The target is a DUF3010 domain-containing protein from Gammaproteobacteria, and the sequence used here may cover just one domain of it.

Target sequence: MRICAVDFKSNEANICLLESNQGLFEVPECRARKFTITDVASAEQIRNFQKQFAKLMEDYKVDKIVIRERPTKGKFAGSAAGFKMEAALQLIDGIEAEVFPSSEMKQSLKRNPIAVSLKEVGLKQFQEHAFMTACAYLSK

Its binding site combines an exposed strand with a neighboring stretch of loop and helix. Against this surface we set a minibinder of 86 residues.

Starting design: LDKAERGADLKSVRFVPDGDMVIAVIRWSREGARPFFAMRRIPRYPGQTLAQLLDAVIAELRKRPVDFRRVLVRLLKEYKRRYGNQ

Predicted structure:
Amino acid sequence: MRICAVDFKSNEANICLLESNQGLFEVPECRARKFTITDVASAEQIRNFQKQFAKLMEDYKVDKIVIRERPTKGKFAGSAAGFKMEAALQLIDGIEAEVFPSSEMKQSLKRNPIAVSLKEVGLKQFQEHAFMTACAYLSK
Amino acid sequence: LDKAERGADLKSVRFVPDGDMVIAVIRWSREGARPFFAMRRIPRYPGQTLAQLLDAVIAELRKRPVDFRRVLVRLLKEYKRRYGNQ
Repeated sequence: MRICAVDFKSNEANICLLESNQGLFEVPECRARKFTITDVASAEQIRNFQKQFAKLMEDYKVDKIVIRERPTKGKFAGSAAGFKMEAALQLIDGIEAEVFPSSEMKQSLKRNPIAVSLKEVGLKQFQEHAFMTACAYLSK
Repeated sequence: LDKAERGADLKSVRFVPDGDMVIAVIRWSREGARPFFAMRRIPRYPGQTLAQLLDAVIAELRKRPVDFRRVLVRLLKEYKRRYGNQ
């Protein structure tokens, strides 16, 4: 099973592909590490983001999009840009986008702590939460 | 002849403490491919040798049918032979 995990931060979608075959993990090669929207009010930018993201999923034969859950209220609430991009992913035809509950992610990481480093798997530091989301989801 | 087994190379084996457990982090690759990784939690005991740790990892891998399990078990047995008396 190959997934694309998404961690929305500000106006950016940080991503990580992860494939699992019965507990053997691989970080596949991917031409993109993040997407950015500069104008959250632009329907054209949102549509282009959705189209580009869908193309990436098709090109790399991704089975599912897995989105890290963020709070909707309070000091640590996710940004409006992030929630608009999340909605755009949920509306892509031909692939499921699931919001992964933070409580389930925490429980999964407690059972299966991540002991491999980002450097060991060829990921950048800004991809850390996307990678954690992917590992937690495929280990649950 | 299994071509997947011929090009396999063990990149690293590390043991990371996790309370009364230890996490084995295993990275290996086939020729020309990006490395695979696996993480296995195993019990930690006082005085546990490297050979005993590697035997526990091999036992965990045998419980799960995985692609390249046979290759990975072979690589870990060779690592144990080379370093397991430390």

Every structure and outcome below comes from computational prediction, and none has been confirmed by experiment.

In the starting model, binder F37 in strand 3 forms a backbone hydrogen bond with target F25 and rests its ring among target L18, F25, V116, V121 and F131. Binder V16, I23, V25 and M39 cover the target loop from P113 to V116, while binder R14 and R27 reach target E120. Each variant is made from the working design, meaning the best so far, and compared with it. Substitutions always refer to the binder.

R34G is expected to improve binding greatly. The arginine, in the loop before strand 3, forms a salt bridge with target E29 and a hydrogen bond to the backbone of target V121. Glycine gives these up and bonds through its own backbone to target E26. Its neighbor, binder P35, now pairs backbone to backbone with target V27 and lies against target V27 and V121. Glycine's flexibility probably lets the loop extend the strand pairing, which can be worth more than a salt bridge. R34G enters the working design.

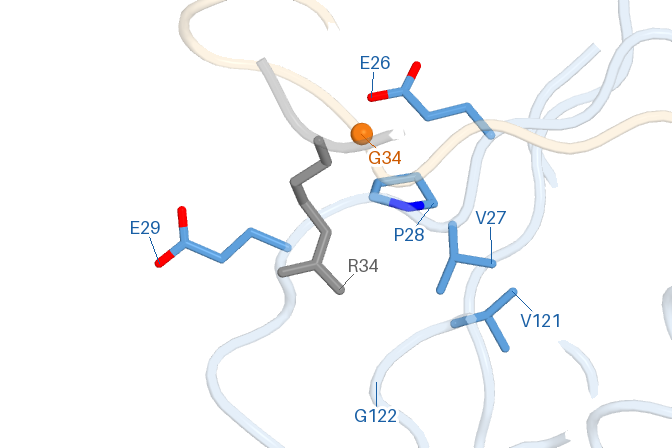
R34G near target E26, V27, E29 and V121, with the old side chain in gray, the new residue in orange and target residues in blue. Only one of the repeated predictions is pictured each time, with dashes for its possible hydrogen bonds; the text counts only contacts that most of the models share.

Now, when it comes to V25L, predicted binding gets much worse. The valine in strand 2 sits against target A115 and V116. With leucine, the binder cannot be placed reliably, so there are no new contacts to inspect. Leucine is larger and less inclined to form a strand, and either property might disturb a close fit. Valine stays.

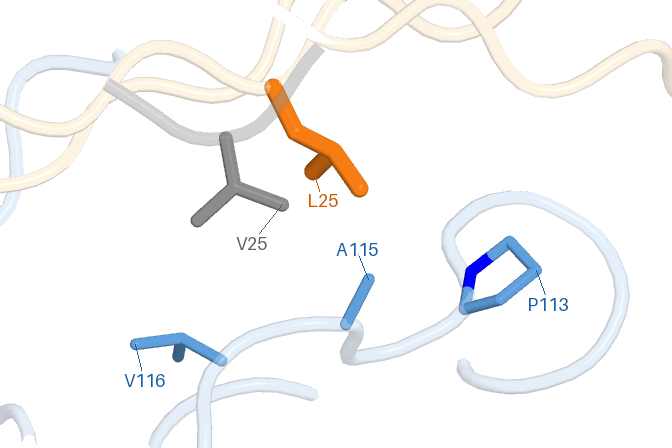
V25L with target P113, A115 and V116.

If the binder is edited by I23P, it is predicted to bind far less strongly. Isoleucine, also in strand 2, covers target P113 and A115, whereas proline only grazes A115. Proline also lacks the backbone NH used in strand pairing, so the cost may come from a distorted sheet as well as lost hydrophobic contact. The working design keeps I23.

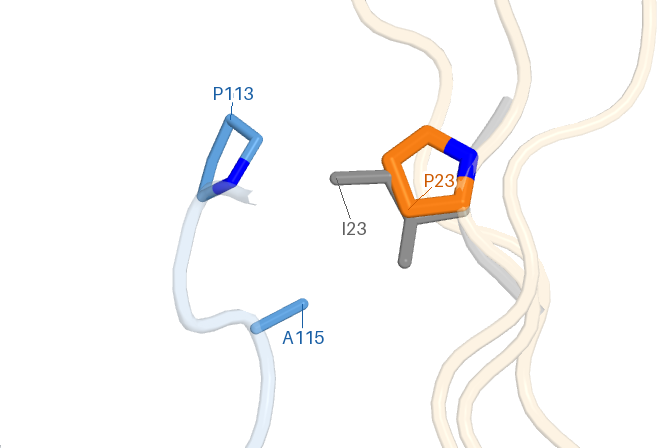
I23P with target P113 and A115.

Here F37W is examined, and modelled binding is sharply diminished by it. In the working design, the phenylalanine nestles among target L18, F25, V27, V116, V121 and F131 while its backbone pairs with F25. The tryptophan variant yields no trustworthy arrangement of the complex. A reasonable inference is that the pocket suits a single aromatic ring and is crowded by a fused pair. F37 is retained.

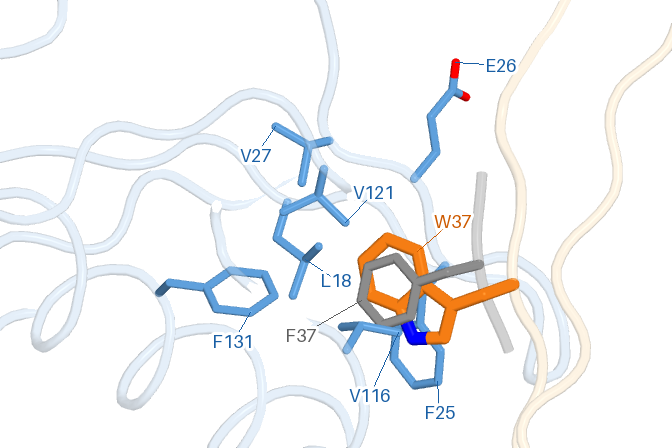
F37W among target L18, F25, V27, V116, V121 and F131.

For the F36L+R69A variant, the predicted verdict is an improved binder. Leucine in strand 3 leans on target E26, as phenylalanine does, and position 69 in helix 2 only brushes target L24 with either side chain. Elsewhere, binder R40 and R41 gain hydrogen bonds to the backbones of target Q22 and R111, respectively. The binder may be settling a little differently, but neither substitution can take the credit alone. Both are carried forward.

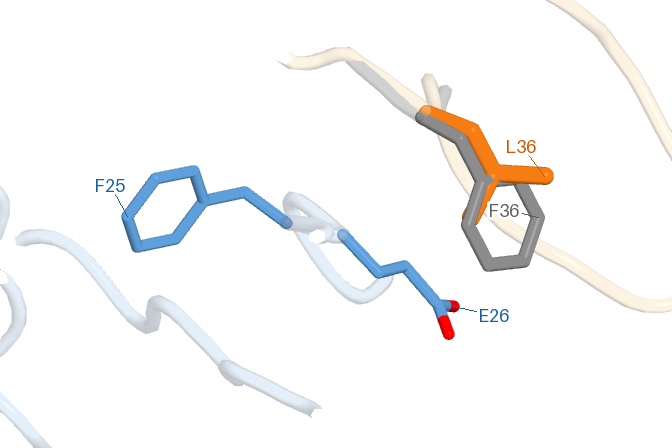
F36L with target F25 and E26.

D18Y seems not to matter for predicted binding. The aspartate in strand 1 scarcely reaches target P113, and tyrosine makes fuller contact with it, as aromatic rings often do with proline. Meanwhile, binder R40 loses its hydrogen bond to target Q22. The changes may offset each other, or both may be minor. D18 remains.

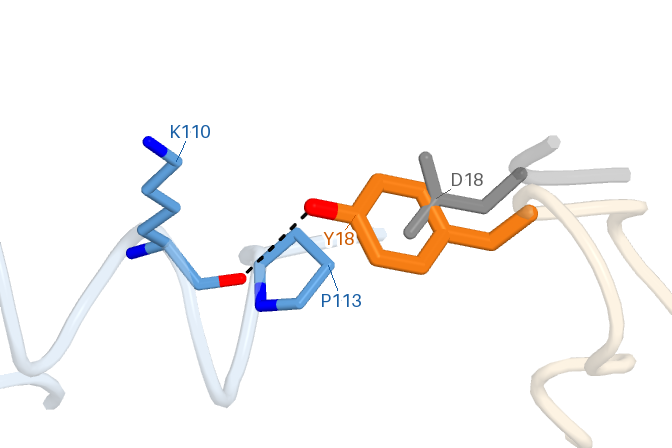
D18Y with target K110 and P113.

F68D is expected to improve binding. The phenylalanine in helix 2 lies against target N21, whereas aspartate makes only glancing contact with target L24, and the bond from binder R40 to target Q22 disappears. These contacts do not explain the gain, although a small polar residue may suit this edge of the interface better than a large hydrophobic one. F68D joins the working design.

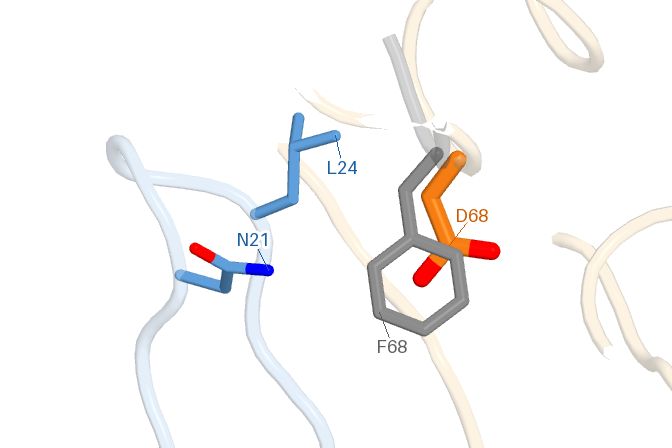
F68D with target N21 and L24.

When it comes to D9R+R41Q, computed binding stays about where it was. Position 9 in strand 1 has no lasting contact with the target, whichever charge it carries. In strand 3, R41 skims target R111 and P113, while glutamine forms a hydrogen bond to the R111 backbone. Binder R40 also regains its bond to target Q22. Such bonds may add little because they replace similar ones to water. Neither substitution is kept.

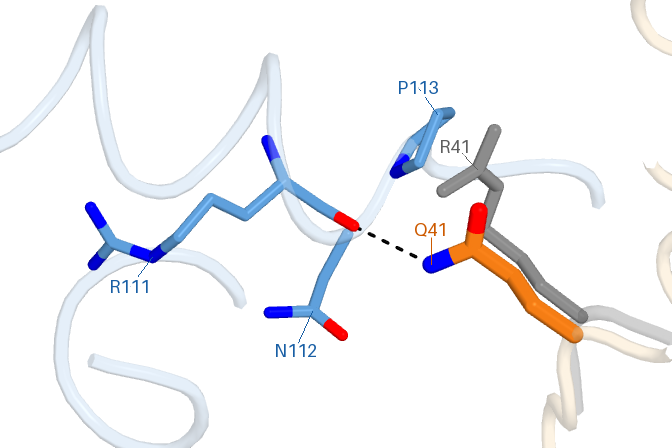
R41Q with target R111, N112 and P113.

If D18Y is made again, now with F68D present, the binder is predicted to bind about as strongly as the working design. Tyrosine once more turns a marginal contact with target P113 into a close one, and this time adds a hydrogen bond to the backbone of target K110. A neutral result in both backgrounds suggests that extra contact here is worth little, and the aspartate stays.

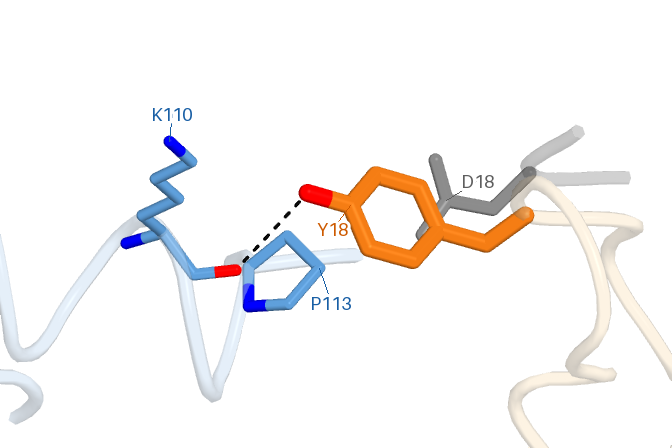
D18Y beside target K110 and P113.

Here R41Q is examined alone, and predicted binding is essentially unaffected. Glutamine again replaces light contact with target R111 and P113 by a hydrogen bond to the R111 backbone. This makes it unlikely that D9R masks a benefit in the paired variant. The working design keeps R41.

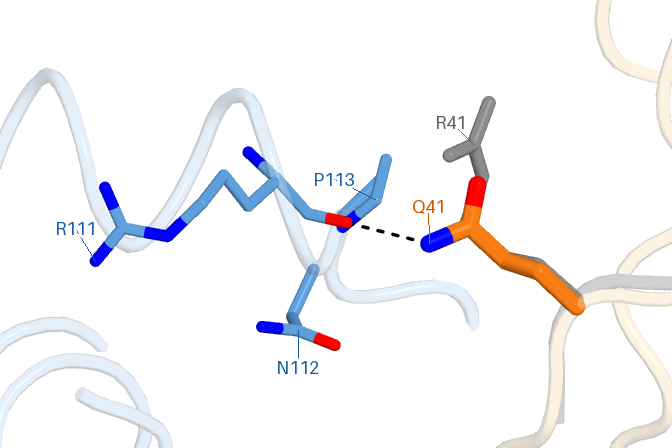
R41Q beside target R111, N112 and P113.

For the M39E variant, the computed verdict is an equivalent binder. Methionine in strand 3 lies across target I114, A115 and V116. Glutamate still rests on I114 and A115, and forms hydrogen bonds to the backbone of A115 and V116. Taking a carboxylate out of water is costly, and these bonds plausibly just repay that cost. With no net gain, M39 stays.

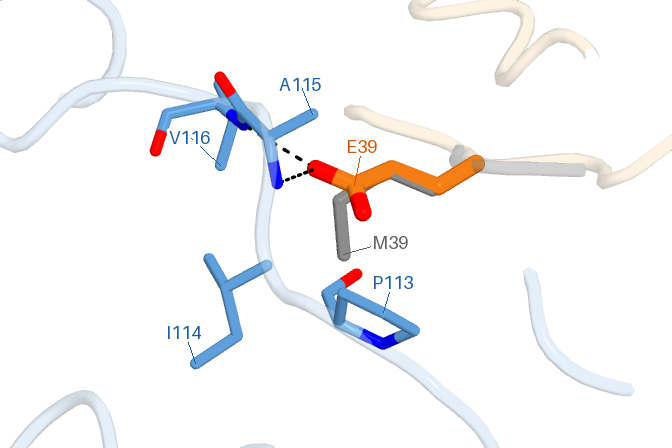
M39E with target P113, I114, A115 and V116.

D9R on its own seems to make no difference to modelled binding. Neither aspartate nor arginine holds a steady contact with the target from this part of strand 1, which presumably explains why even a charge reversal is tolerated. It is not carried forward.

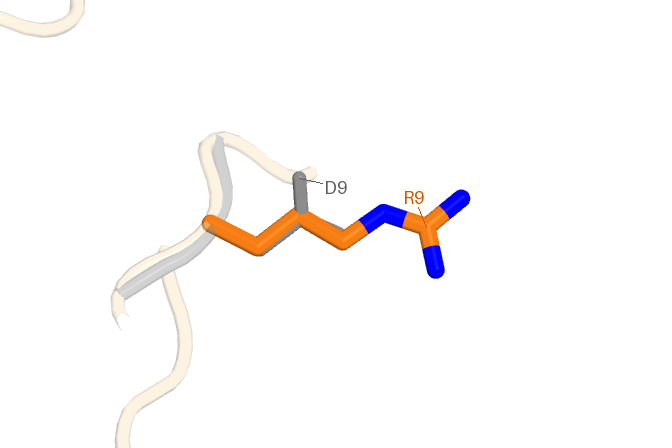
D9R, with no target residue close enough to be drawn.

A33D+R41Y is expected to leave binding much as it is. In the binder's loop, alanine hardly meets target E26, while aspartate presses against it and brings like charges together. Tyrosine at 41 goes beyond arginine's light contacts, lying on target N112 and P113 and bonding to the P113 backbone. Contact with target V27 shifts from binder P35 to binder F37, and binder R64 loses a hydrogen bond to the backbone of target Q22. Gains and penalties may cancel, but the pair cannot establish that. Both are set aside.

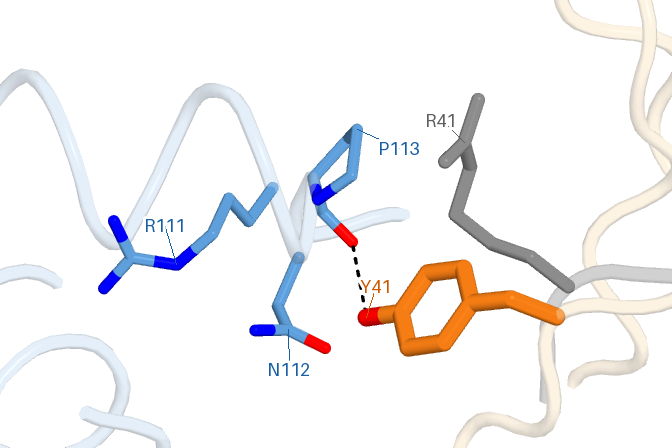
R41Y with target R111, N112 and P113.

With R27K+A38Y, predicted binding stays roughly where it was. In strand 2, lysine remains against target E120 but trades arginine's hydrogen bond to its backbone for a salt bridge. In strand 3, alanine only skirts target G23 and L24, whereas tyrosine settles onto L24. Binder L61 and A69 also gain contact with that leucine, while binder V25 loses target V116 and binder R64 loses its bond to target Q22. The interface appears rearranged to no advantage, so the working design is unchanged.

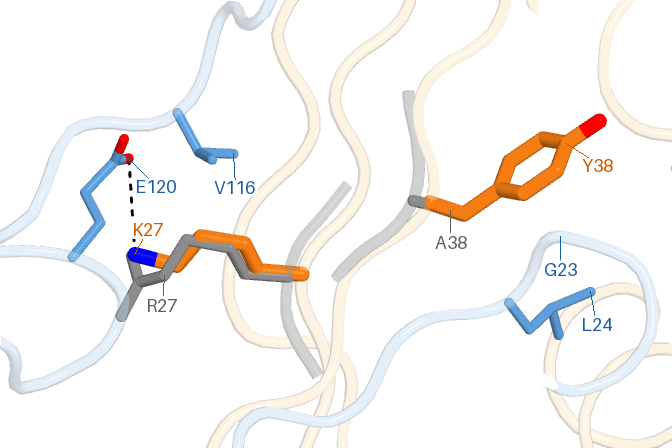
R27K+A38Y with target G23, L24, V116 and E120.

If the binder is edited by P35Y+R41V, it is predicted to bind much less strongly. P35 in the loop pairs with the backbone of target V27 and fits against target V27 and V121, while R41 has only faint contact with target R111 and P113. The variant has no dependable binding geometry. Since position 41 tolerates glutamine, and tyrosine alongside A33D, suspicion falls on replacing the compact, rigid proline. Neither substitution is tested alone, however, so valine may contribute. Both are rejected.

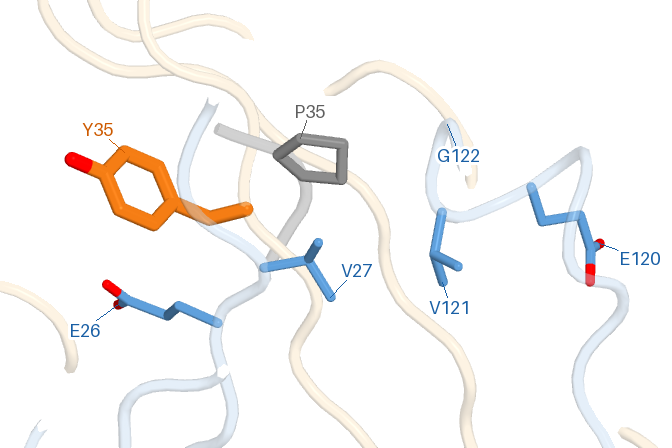
P35Y with target E26, V27, E120, V121 and G122.

Here D2T is examined, and computed binding is about the same. This loop position near the binder's N terminus makes no persistent contact with the target as aspartate or as threonine, so its charge probably matters little to the interface. D2 is kept.

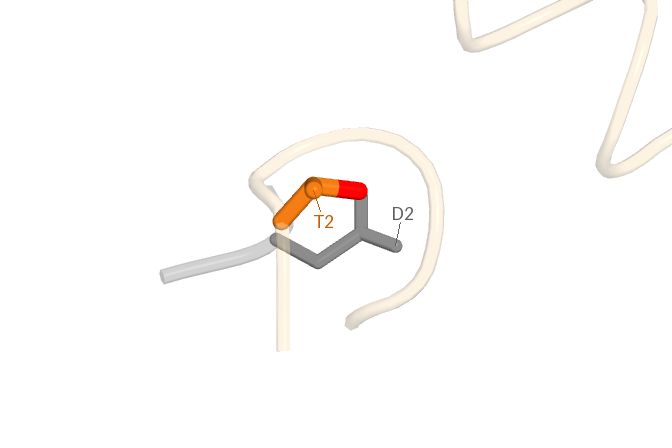
D2T, with no target residue near enough to be shown.

The best design overall is R34G+F36L+F68D+R69A. It is predicted to bind far better than the starting design, and its interface is modelled with confidence.

Final design: LDKAERGADLKSVRFVPDGDMVIAVIRWSREGAGPLFAMRRIPRYPGQTLAQLLDAVIAELRKRPVDDARVLVRLLKEYKRRYGNQ

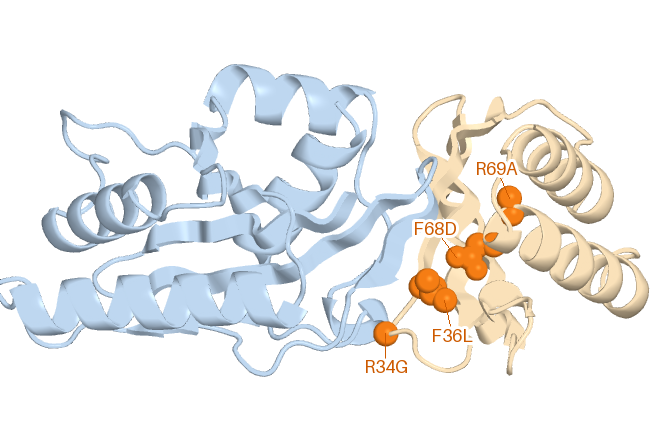
The final complex, with the target in pale blue, the binder in pale orange and the side chains that differ from the start as orange spheres.

What, then, does this target want from a binder? The predictions favor backbone pairing with target F25 and V27, supported by glycine at binder position 34 and probably proline at 35, with phenylalanine at 37 filling the hydrophobic pocket. Over the target loop from P113 to V116, they favor branched hydrophobic residues, binder I23 and V25, while position 39 can hold either methionine or a glutamate that bonds to the target backbone. Around this core, binder R14 and R27 offer positive side chains to target E120, and binder R64, P65 and V66 gather at target Q22. Aspartate is preferred to phenylalanine at binder position 68, and L36 with A69 is favored as a pair.

The predictions argue against arginine at binder position 34, proline at 23, the larger leucine at 25 or tryptophan at 37, and the combination P35Y+R41V. Extra contacts from binder positions 18 and 41, and charge changes at 2 and 9, bring no evident benefit. What they favor most is a well-paired backbone and hydrophobic side chains of closely matching size.